# Antibody mutations at a helical face of a ferritin/DPS protein

A helical surface that mixes leucines and a tryptophan with aspartates, lysines and glutamines poses a chemical problem: a binder must cover the nonpolar side chains while compensating the polar groups it takes out of water. The target here is a bacterial ferritin/DPS protein domain-containing protein, and the binder is an antibody Fv. All structures and outcomes are computed, not measured, and rest on an assessment of the predicted interface.

Target: MRLAAENEMQHIGETHGAADHDHDMIHELSKRLDALWRMDQYIANADGDINLQNFWRDVKHQEQANVDRLKQLVKEHCAKDCF

Starting design: VH: QVQLVQSGAEVKKPGSSVKVSCKASGGSFLVNFFGWVRQAPGQGLEWVGSVFPLISEINYARKFQGRVTITADKSSNIAYMELTSLRFEDTAVYYCARELDPEDTEASTVSPFAFGVWGQGTTVTVSS VL: QSALTQPPSASGSPGQSVTISCTGTYNNVSALVDVSWYQQHAGKVPKLMIFEISNRPSGVPDRFSGSKSGNTASLTVSGLQAEDEADYYCSSINAAEKAVVFGGGTKLTVL

Predicted complex (target, then binder):
């Protein structure tokens, strides 16, 4: 029963390696954007505990950098018509 | 230089719908949040909703849930906002805005909900 | 409901400093996160002045500064100039609703 996985790979693109990479980038970008929302919730929940708030801010800033880099990689693949 | 150019002014009757467009040029469309913000005459800014085009993540302010539809056309780089069942209090300037680019600050990262680029606004007047 | 409260007006003379506050009023999302400040001159589009509490976009003078203490964010405009006369809006995030919230705005008058 591999039809779903084969369909997903074919849906992403015609080249096997490029299709897998495009799916991975889009999937991770979505997950990292959700993490940014979650970090803001954790910062708000940690009101009154500045050390914990600062930890969540540090995590948020790391995730935003990951998002920024993923955006650049997606843009590079768009220029190659991978989407 | 990212530019956002919006569709022209609209005059609508109560109960009708309006669809405002926002064409992005000179910058990335697919991987940036675009927000819709309105401003009624003499009033403040009010967030309507947002879209992230690549993944079709769309969020609406609760006040507009059920009356607003935000979409993005990836091939034309146009974001749309449609508001239905128009009321007199929907009279406002409707802005589209895009998140700030990382290169437009010395900070190590940016916020996806800091709107650094704004369209010229689209005036929507609801009158009978 | 505006979850963010700003004073409706503020004023100062040229060369002075003025601080505009933005206080969260929504239950359990009262800790302000991801606060931005926007300047809007009459008849113009908003301009981002501060993001994520205290960061400036390129081109914004450092006499505009942001800070936060508890559930109140502040925009300070030092060395006040006539061109600073405008409306100022804060914004924050309601993370649970994945929404942006704006304050009601403050009209800054330069005397």
């Amino acid at each position: 029963m591999r039809l779903a996985a084969e369909n997903e790979m074919q849906h992403i693109g015609e080249t096997h390696g490029a299709a897998d990479h495009d799916h991975d980038m889009i999937h991770e970008l979505s997950k990292r954007l959700d993490a940014l929302w979650r970090m803001d919730q954790y910062i708000a929940n940690a009101d009154g505990d500045i050390n914990l708030q600062n930890f969540w801010r540090d995590v948020k800033h790391q995730e935003q950098a990951n998002v920024d880099r993923l955006k650049q990689l997606v843009k590079e693949h768009c220029a190659k018509d991978c989407f | 230089q990212v530019q956002l150019v919006q569709s022209g002014a609209e005059v609508k009757k109560p109960g009708s719908s309006v669809k405002v467009s926002c064409k992005a040029s000179g910058g990335s469309f697919l991987v940036n949040f675009f927000g819709w913000v309105r401003q009624a005459p003499g009033q403040g800014l009010e967030w309507v909703g947002s879209v992230f085009p690549l993944i079709s993540e769309i969020n609406y302010a609760r006040k507009f849930q059920g009356r607003v539809t935000i979409t993005a056309d990836k091939s034309s780089n146009i974001a749309y906002m449609e508001l239905t069942s128009l009321r007199f209090e929907d009279t406002a300037v409707y802005y589209c805005a895009r998140e700030l680019d990382p290169e437009d600050t010395e900070a190590s990262t940016v916020s996806p909900f800091a709107f650094g680029v704004w369209g010229q606004g689209t005036t929507v007047t609801v009158s009978s | 409901q505006s979850a963010l409260t700003q004073p409706p007006s503020a004023s100062g003379s040229p060369g002075q400093s003025v601080t505009i506050s933005c206080t969260g009023t929504y239950n359990n999302v009262s800790a302000l996160v991801d606060v931005s400040w926007y300047q809007q001159h009459a008849g113009k589009v908003p301009k981002l002045m501060i993001f994520e509490i205290s960061n400036r976009p390129s081109g914004v003078p450092d006499r505009f500064s942001g800070s936060k203490s508890g559930n109140t964010a502040s925009l300070t405009v030092s060395g006040l100039q006539a061109e600073d006369e405008a409306d100022y809006y804060c914004s924050s995030i309601n993370a649970a609703e994945k929404a942006v919230v704006f304050g009601g705005g403050t009209k800054l008058t330069v005397l």

Numbering is sequential along each chain rather than by an antibody scheme. Binder residues are marked heavy or light, and all others belong to the target. Each mutant is built on and compared with the working design, the best found so far.

## Heavy P112L

Against the starting design, heavy P112L is predicted to be roughly equivalent. The proline, in CDR-H3, rests against target Leu36. Leucine keeps that contact and also reaches target Leu33, but the wider nonpolar contact brings no clear benefit. The mutation is not kept.

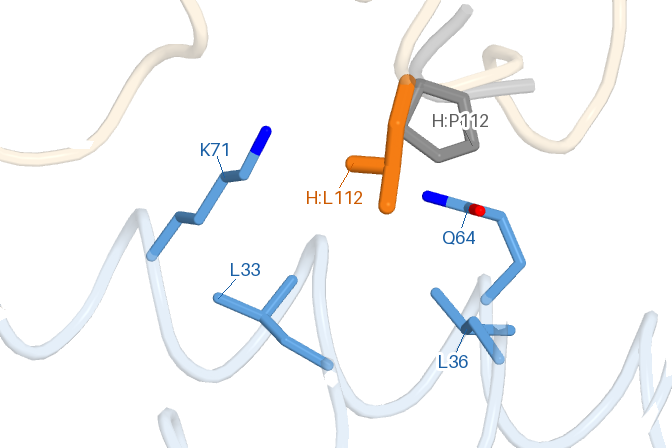
Heavy P112L near target Leu33, Leu36, Gln64 and Lys71, with the old side chain gray, the new one orange and target residues blue. Each close-up shows one of several predicted models, with close polar atoms joined by dashes; the text counts only contacts that most of the models share.

## Heavy F52Q and L54I, light V33K and E52Q

Should these four mutations be made, recognition of the target is predicted to deteriorate sharply. In CDR-H2, heavy Phe52 lies against target Leu29, Leu33 and Lys71, while heavy Leu54 only grazes the surface. Light Val33 in CDR-L1 covers target Asp40, Ile43 and Ala44, and light Glu52 in CDR-L2 forms a salt bridge with target Lys60.

The mutant cannot be placed reliably and is discarded. Lost nonpolar packing and the neutralized glutamate are plausible causes, but cannot be separated.

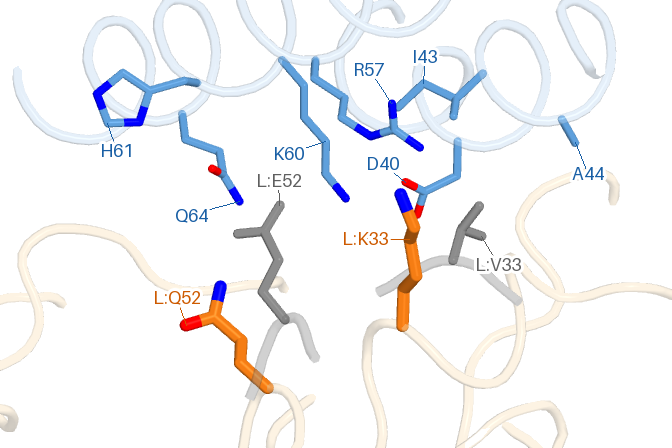
Light V33K and E52Q with target Asp40, Ile43, Ala44, Lys60 and His61.

## Heavy E57N

Should heavy E57N be adopted, the target is expected to be held about equally tightly. The CDR-H2 glutamate hydrogen-bonds to target Trp37, whereas the shorter, neutral asparagine merely brushes target Asp34. Heavy Phe33 meanwhile gains contact with target Leu33. The hydrogen bond appears either dispensable or compensated, and the working design stays unchanged.

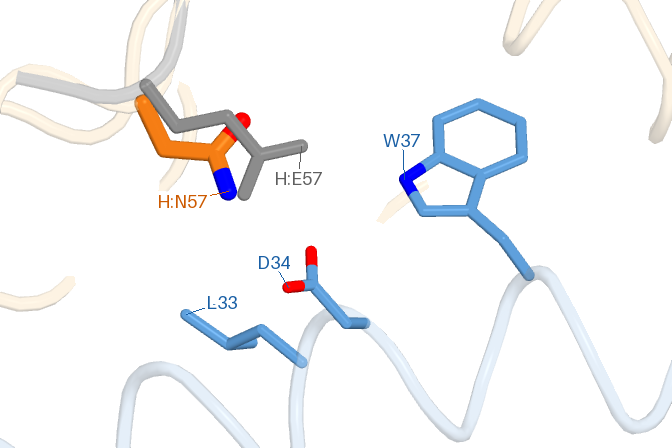
Heavy E57N with target Leu33, Asp34 and Trp37.

## Heavy S28T, F52I and L54I, light I93M

On this prediction, the four mutations would make binding weaker. Beforehand, heavy Ser28 in CDR-H1 touches target Lys75, heavy Phe52 and Leu54 lie by target Leu29, and light Ile93 in CDR-L3 meets target Trp37. The replacements largely preserve polarity while changing shape, which suggests that hydrophobicity alone is not enough. No dependable model of the complex is available to test this, and the set is dropped.

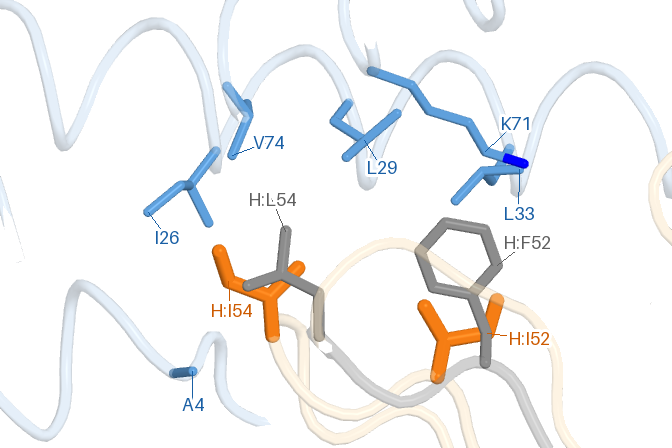
Heavy L54I and F52I with target Ile26, Leu29, Leu33, Lys71 and Val74.

## Heavy V31W

Relative to the working design, heavy V31W is predicted to be far worse. This CDR-H1 valine nestles among target Lys71, Val74 and Lys75, and its backbone hydrogen-bonds to Lys71. The mutant's placement is uncertain, but an indole probably cannot fit where the backbone approaches so closely. Valine stays.

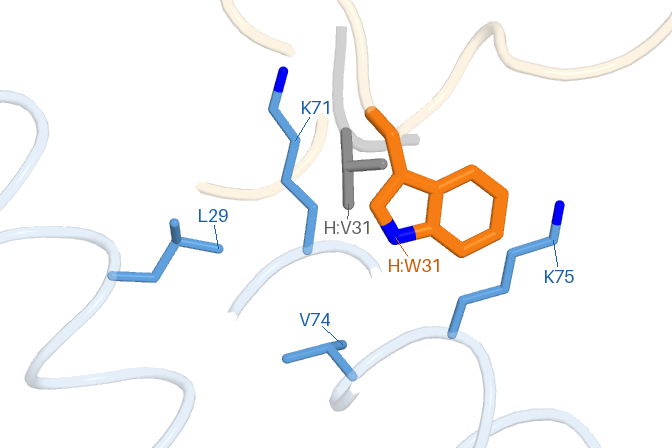
Heavy V31W with target Leu29, Lys71, Val74 and Lys75.

## Heavy V31P and F52P, light V33L and A96L

With these four mutations, modelled recognition deteriorates greatly. Heavy Val31 and light Ala96 (CDR-L3) make backbone hydrogen bonds to target Lys71 and Gln41, respectively, while heavy Phe52 and light Val33 supply packing. Proline restricts the backbone and removes its amide hydrogen, so loop distortion is possible, as is crowding by the leucines. The mutant yields no trustworthy binding geometry and is set aside.

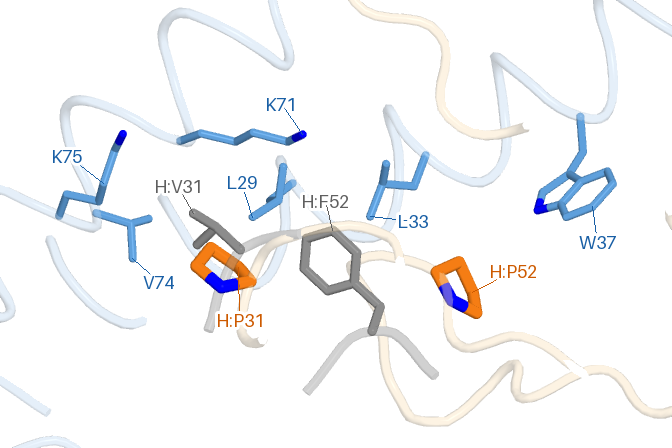
Heavy V31P and F52P, laid onto the earlier design's pose, with target Leu29, Leu33, Lys71, Val74 and Lys75.

## Light I93T

Should light I93T be adopted, the target is predicted to be held more tightly. Threonine preserves the isoleucine's contact with target Trp37 and adds a hydrogen bond to target Asp40. A branched side chain bearing both a methyl and a hydroxyl seems well suited to this boundary between a ring and a carboxylate.

Heavy Phe33, Leu54 and Phe113 also gain packing against target Leu33, Ile26 and Leu36, respectively, which may contribute. The mutation enters the working design.

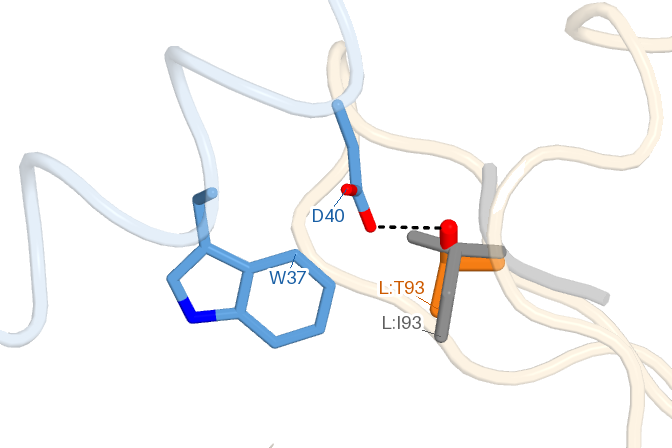
Light I93T with target Trp37 and Asp40.

## Heavy F33L and L54K, light T93V and A99V

As computed, these four mutations would make binding much weaker. Heavy Phe33 in CDR-H1 contacts target Leu33, heavy Leu54 sits against target Ile26 and Val74, and light Ala99 in CDR-L3 skims target Trp37. Lysine brings charge to a nonpolar patch, and light T93V removes the hydroxyl that can bond to target Asp40. Either could be costly, although the new contacts cannot be assigned with confidence. None of the four is kept.

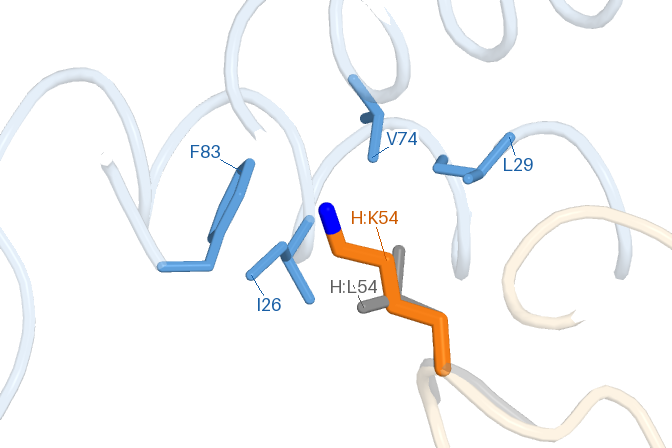
Heavy L54K, laid onto the earlier design's pose, with target Ile26, Leu29, Val74 and Phe83.

## Heavy P102S

Compared with the working design, heavy P102S is predicted to be better. The CDR-H3 proline hardly reaches target Asp68, whereas serine hydrogen-bonds to it. Its neighbours engage too: heavy Asp101 forms salt bridges with target Lys71 and Lys75, and heavy Glu103 with target Lys75. Removing the proline ring may free the loop to bring these acids to the lysines.

Heavy Ser28, Phe52 and Leu54 give up packing against target Lys75, Lys71 and Val74, respectively. The mutation is carried forward.

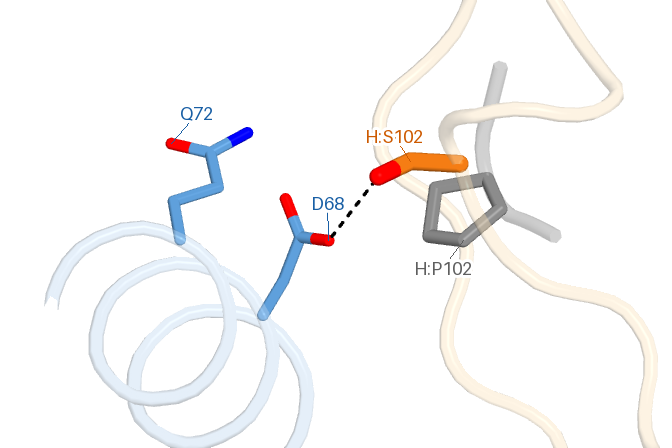
Heavy P102S with target Asp68 and Gln72, the old binder laid onto the new pose.

## Heavy S28A and F33P, light E52R and N94Q

Should this set be introduced, recognition is expected to deteriorate severely. Heavy Ser28, heavy Phe33 and light Asn94 (CDR-L3) make only marginal contacts at this stage, and light Glu52 hydrogen-bonds to target Gln64. A proline within CDR-H1 or a charge reversal near target Lys60 could be responsible, but the mutant's position on the target is unresolved. It is not retained.

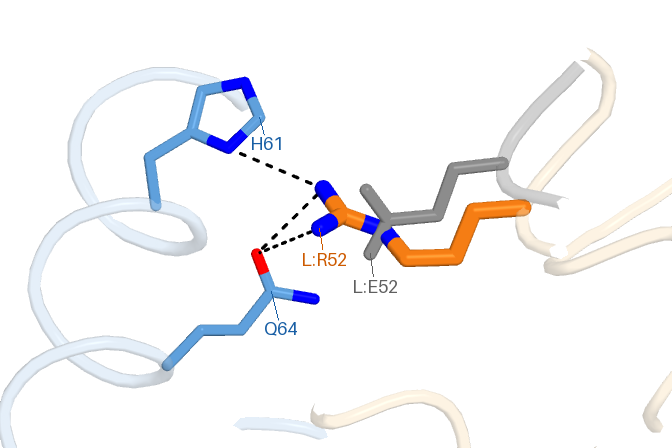
Light E52R with target His61 and Gln64.

## Heavy I55P and S56Q, light Y26F and V33L

With these four adopted, the target is predicted to be held far more weakly. Heavy Ile55 in CDR-H2 contacts target Ser30, and the proline additionally meets target Leu29 and Leu33. Light V33L keeps target Asp40 and Ile43 but loses Ala44. The other two positions have no persistent contact before or after.

The binder shifts, breaking the bonds from the heavy Val31 backbone and heavy Asp101 to target Lys71 and parting heavy Phe52 from target Leu29. New packing by heavy Val31 and Thr109 apparently fails to compensate, and the mutant is dropped.

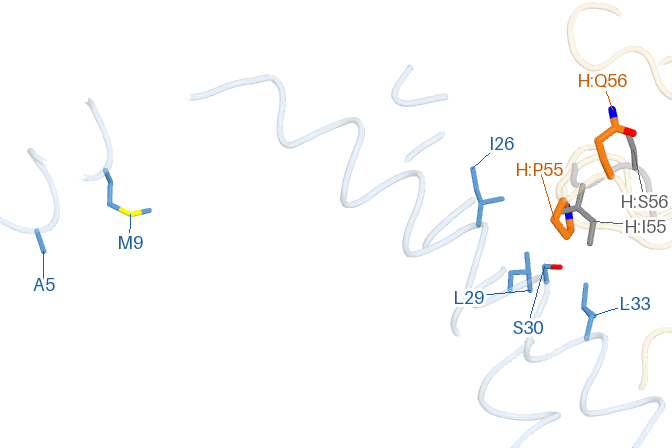
Heavy I55P and S56Q with target Ile26, Leu29, Ser30 and Leu33.

## Heavy S56D, P112L and F113L, light A96K

On this prediction, the four mutations would make binding stronger. In CDR-H3, heavy Leu112 spans target Leu36 and Trp37, where proline met only Leu36, and heavy Leu113 maintains the phenylalanine's contact with target Trp37. Heavy Asp56, like the serine, has no stable partner. Light Lys96 loses the alanine's backbone hydrogen bond to target Gln41. At target Lys71, heavy Asn32 gains a hydrogen bond as heavy Asp101 loses its salt bridge.

A better aliphatic fit around the tryptophan is plausible, but heavy P112L alone makes little difference in the starting design, so no single mutation can be credited. All four are carried forward.

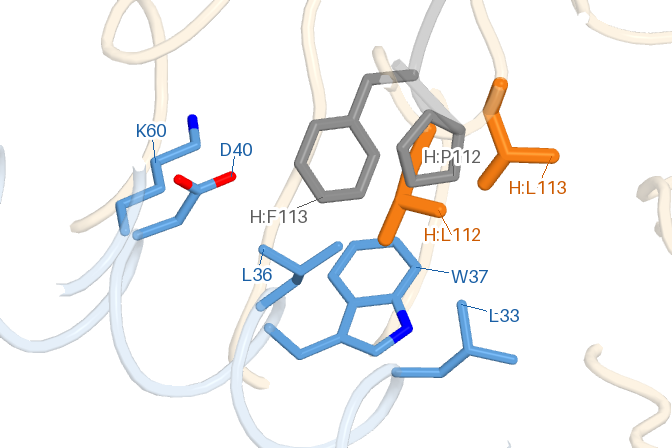
Heavy P112L and F113L with target Leu33, Leu36, Trp37, Asp40 and Lys60.

## Light S30G

Against the working design, light S30G is computed to be about equivalent. The CDR-L1 serine faintly touches target Asp40 and Ala44, and glycine makes no lasting contact. This side chain seems to contribute little, and the mutation is not adopted.

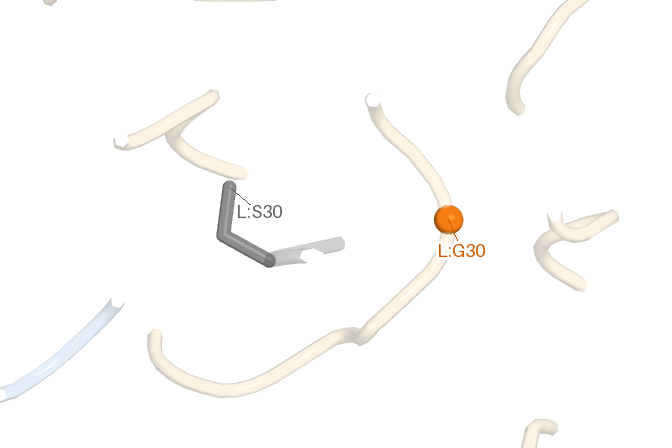
Light S30G, the old binder laid onto the new pose, with no target residue close enough to draw.

## Heavy N32F

Should heavy N32F be made, predicted recognition deteriorates. The CDR-H1 asparagine hydrogen-bonds to target Lys71, which a phenyl ring cannot do, and the ring leans on target Lys75 instead. In CDR-H3, heavy Val110 loses its packing against target Gln64, Val67 and Asp68, while heavy Thr109 picks up target Gln64. The cost may therefore be both local and transmitted between loops. Asparagine stays.

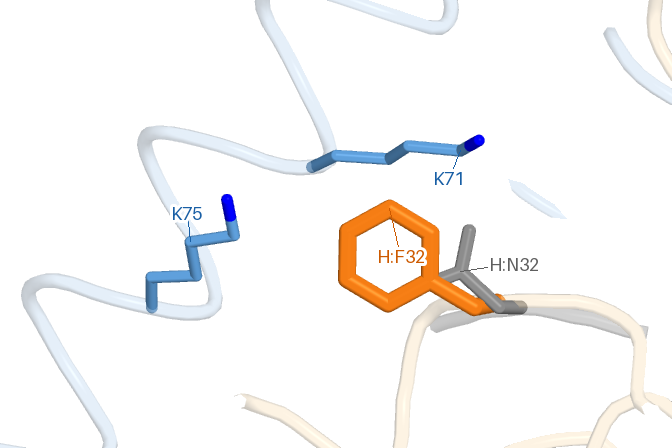
Heavy N32F with target Lys71 and Lys75.

## Light A99S

With light A99S, the target is expected to be held about as tightly as before. Alanine and serine both lie at the fringe of target Trp37, and the hydroxyl finds no partner on the target. A salt bridge appears between light Glu52 and target Lys60 without evident benefit. The working design is unchanged.

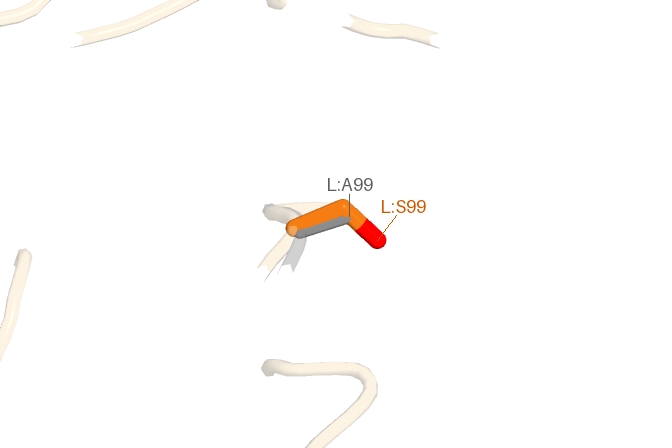
Light A99S, with no target residue close enough to draw.

## Heavy V31I, N32Q, F52E and E57S

As modelled, these four mutations would make binding far weaker. Heavy Ile31 retains the valine's packing but not its backbone hydrogen bond to target Lys71, and heavy Gln32 also loses hold of that lysine. Heavy Glu52 scarcely meets target Leu33, where phenylalanine covered both Leu29 and Leu33. Light Ala95 also loses contact with target Trp37. Heavy E57S removes a negative charge near target Asp34, but any relief appears outweighed. The set is discarded.

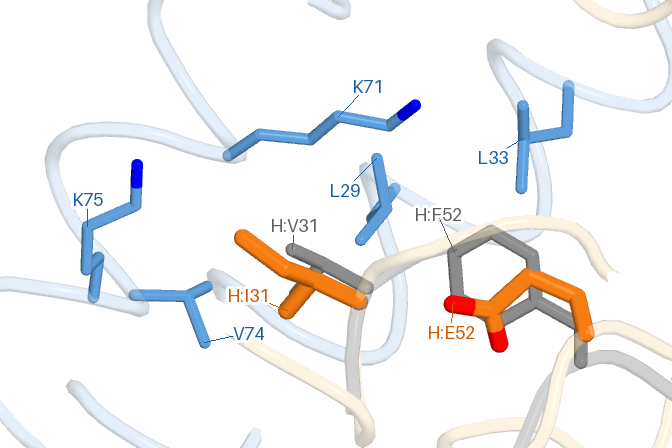
Heavy V31I and F52E with target Leu29, Leu33, Lys71, Val74 and Lys75.

## The resulting design and the target's preferences

The best design carries heavy S56D, P102S, P112L and F113L with light I93T and A96K. It is predicted to be far better than the start, and its interface is modelled with confidence.

Final design: VH: QVQLVQSGAEVKKPGSSVKVSCKASGGSFLVNFFGWVRQAPGQGLEWVGSVFPLIDEINYARKFQGRVTITADKSSNIAYMELTSLRFEDTAVYYCARELDSEDTEASTVSLLAFGVWGQGTTVTVSS VL: QSALTQPPSASGSPGQSVTISCTGTYNNVSALVDVSWYQQHAGKVPKLMIFEISNRPSGVPDRFSGSKSGNTASLTVSGLQAEDEADYYCSSTNAKEKAVVFGGGTKLTVL

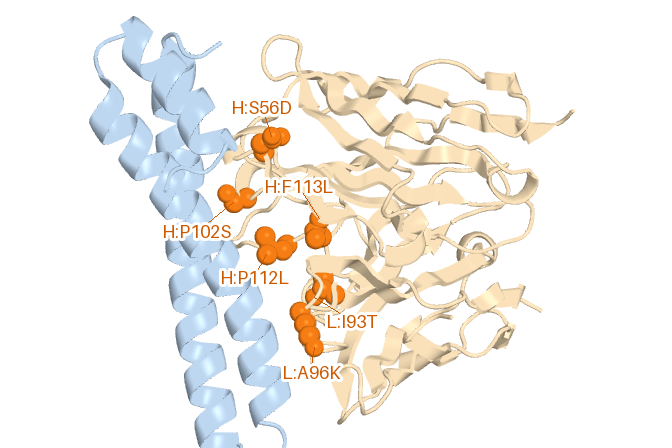
The whole final complex, with the target pale blue, the binder pale orange and side chains that differ from the start as orange spheres.

Around target Asp68, Lys71 and Lys75, the predictions favor polar partners: hydroxyls at heavy Ser102 and Ser108 for the aspartate, and the amide of heavy Asn32 and the acids heavy Glu99, Asp101 and Glu103 for the lysines. Compact valines at heavy 31 and 110 combine close packing with backbone hydrogen bonds to target Lys71 and Gln64, respectively.

Over the nonpolar surface they favor hydrophobic cover, with heavy Phe52 on target Leu29 and Leu33, heavy Leu54 on target Ile26 and Val74, heavy Leu112 and Leu113 around target Trp37, and light Val33 on target Ile43 and Ala44. Support for these comes from contacts and combined mutations, so individual requirements are less certain. Beside target Trp37, threonine is preferred to isoleucine at light 93, although its hydrogen bond to target Asp40 does not persist in the final model. Light Lys98 lies against the same ring and pairs with target Asp34.

The predictions disfavor bulky aromatics at heavy 31 and 32. More tentatively, they argue against new prolines in CDR-H1 or CDR-H2, charge at heavy 52 or 54, and longer side chains at light 33.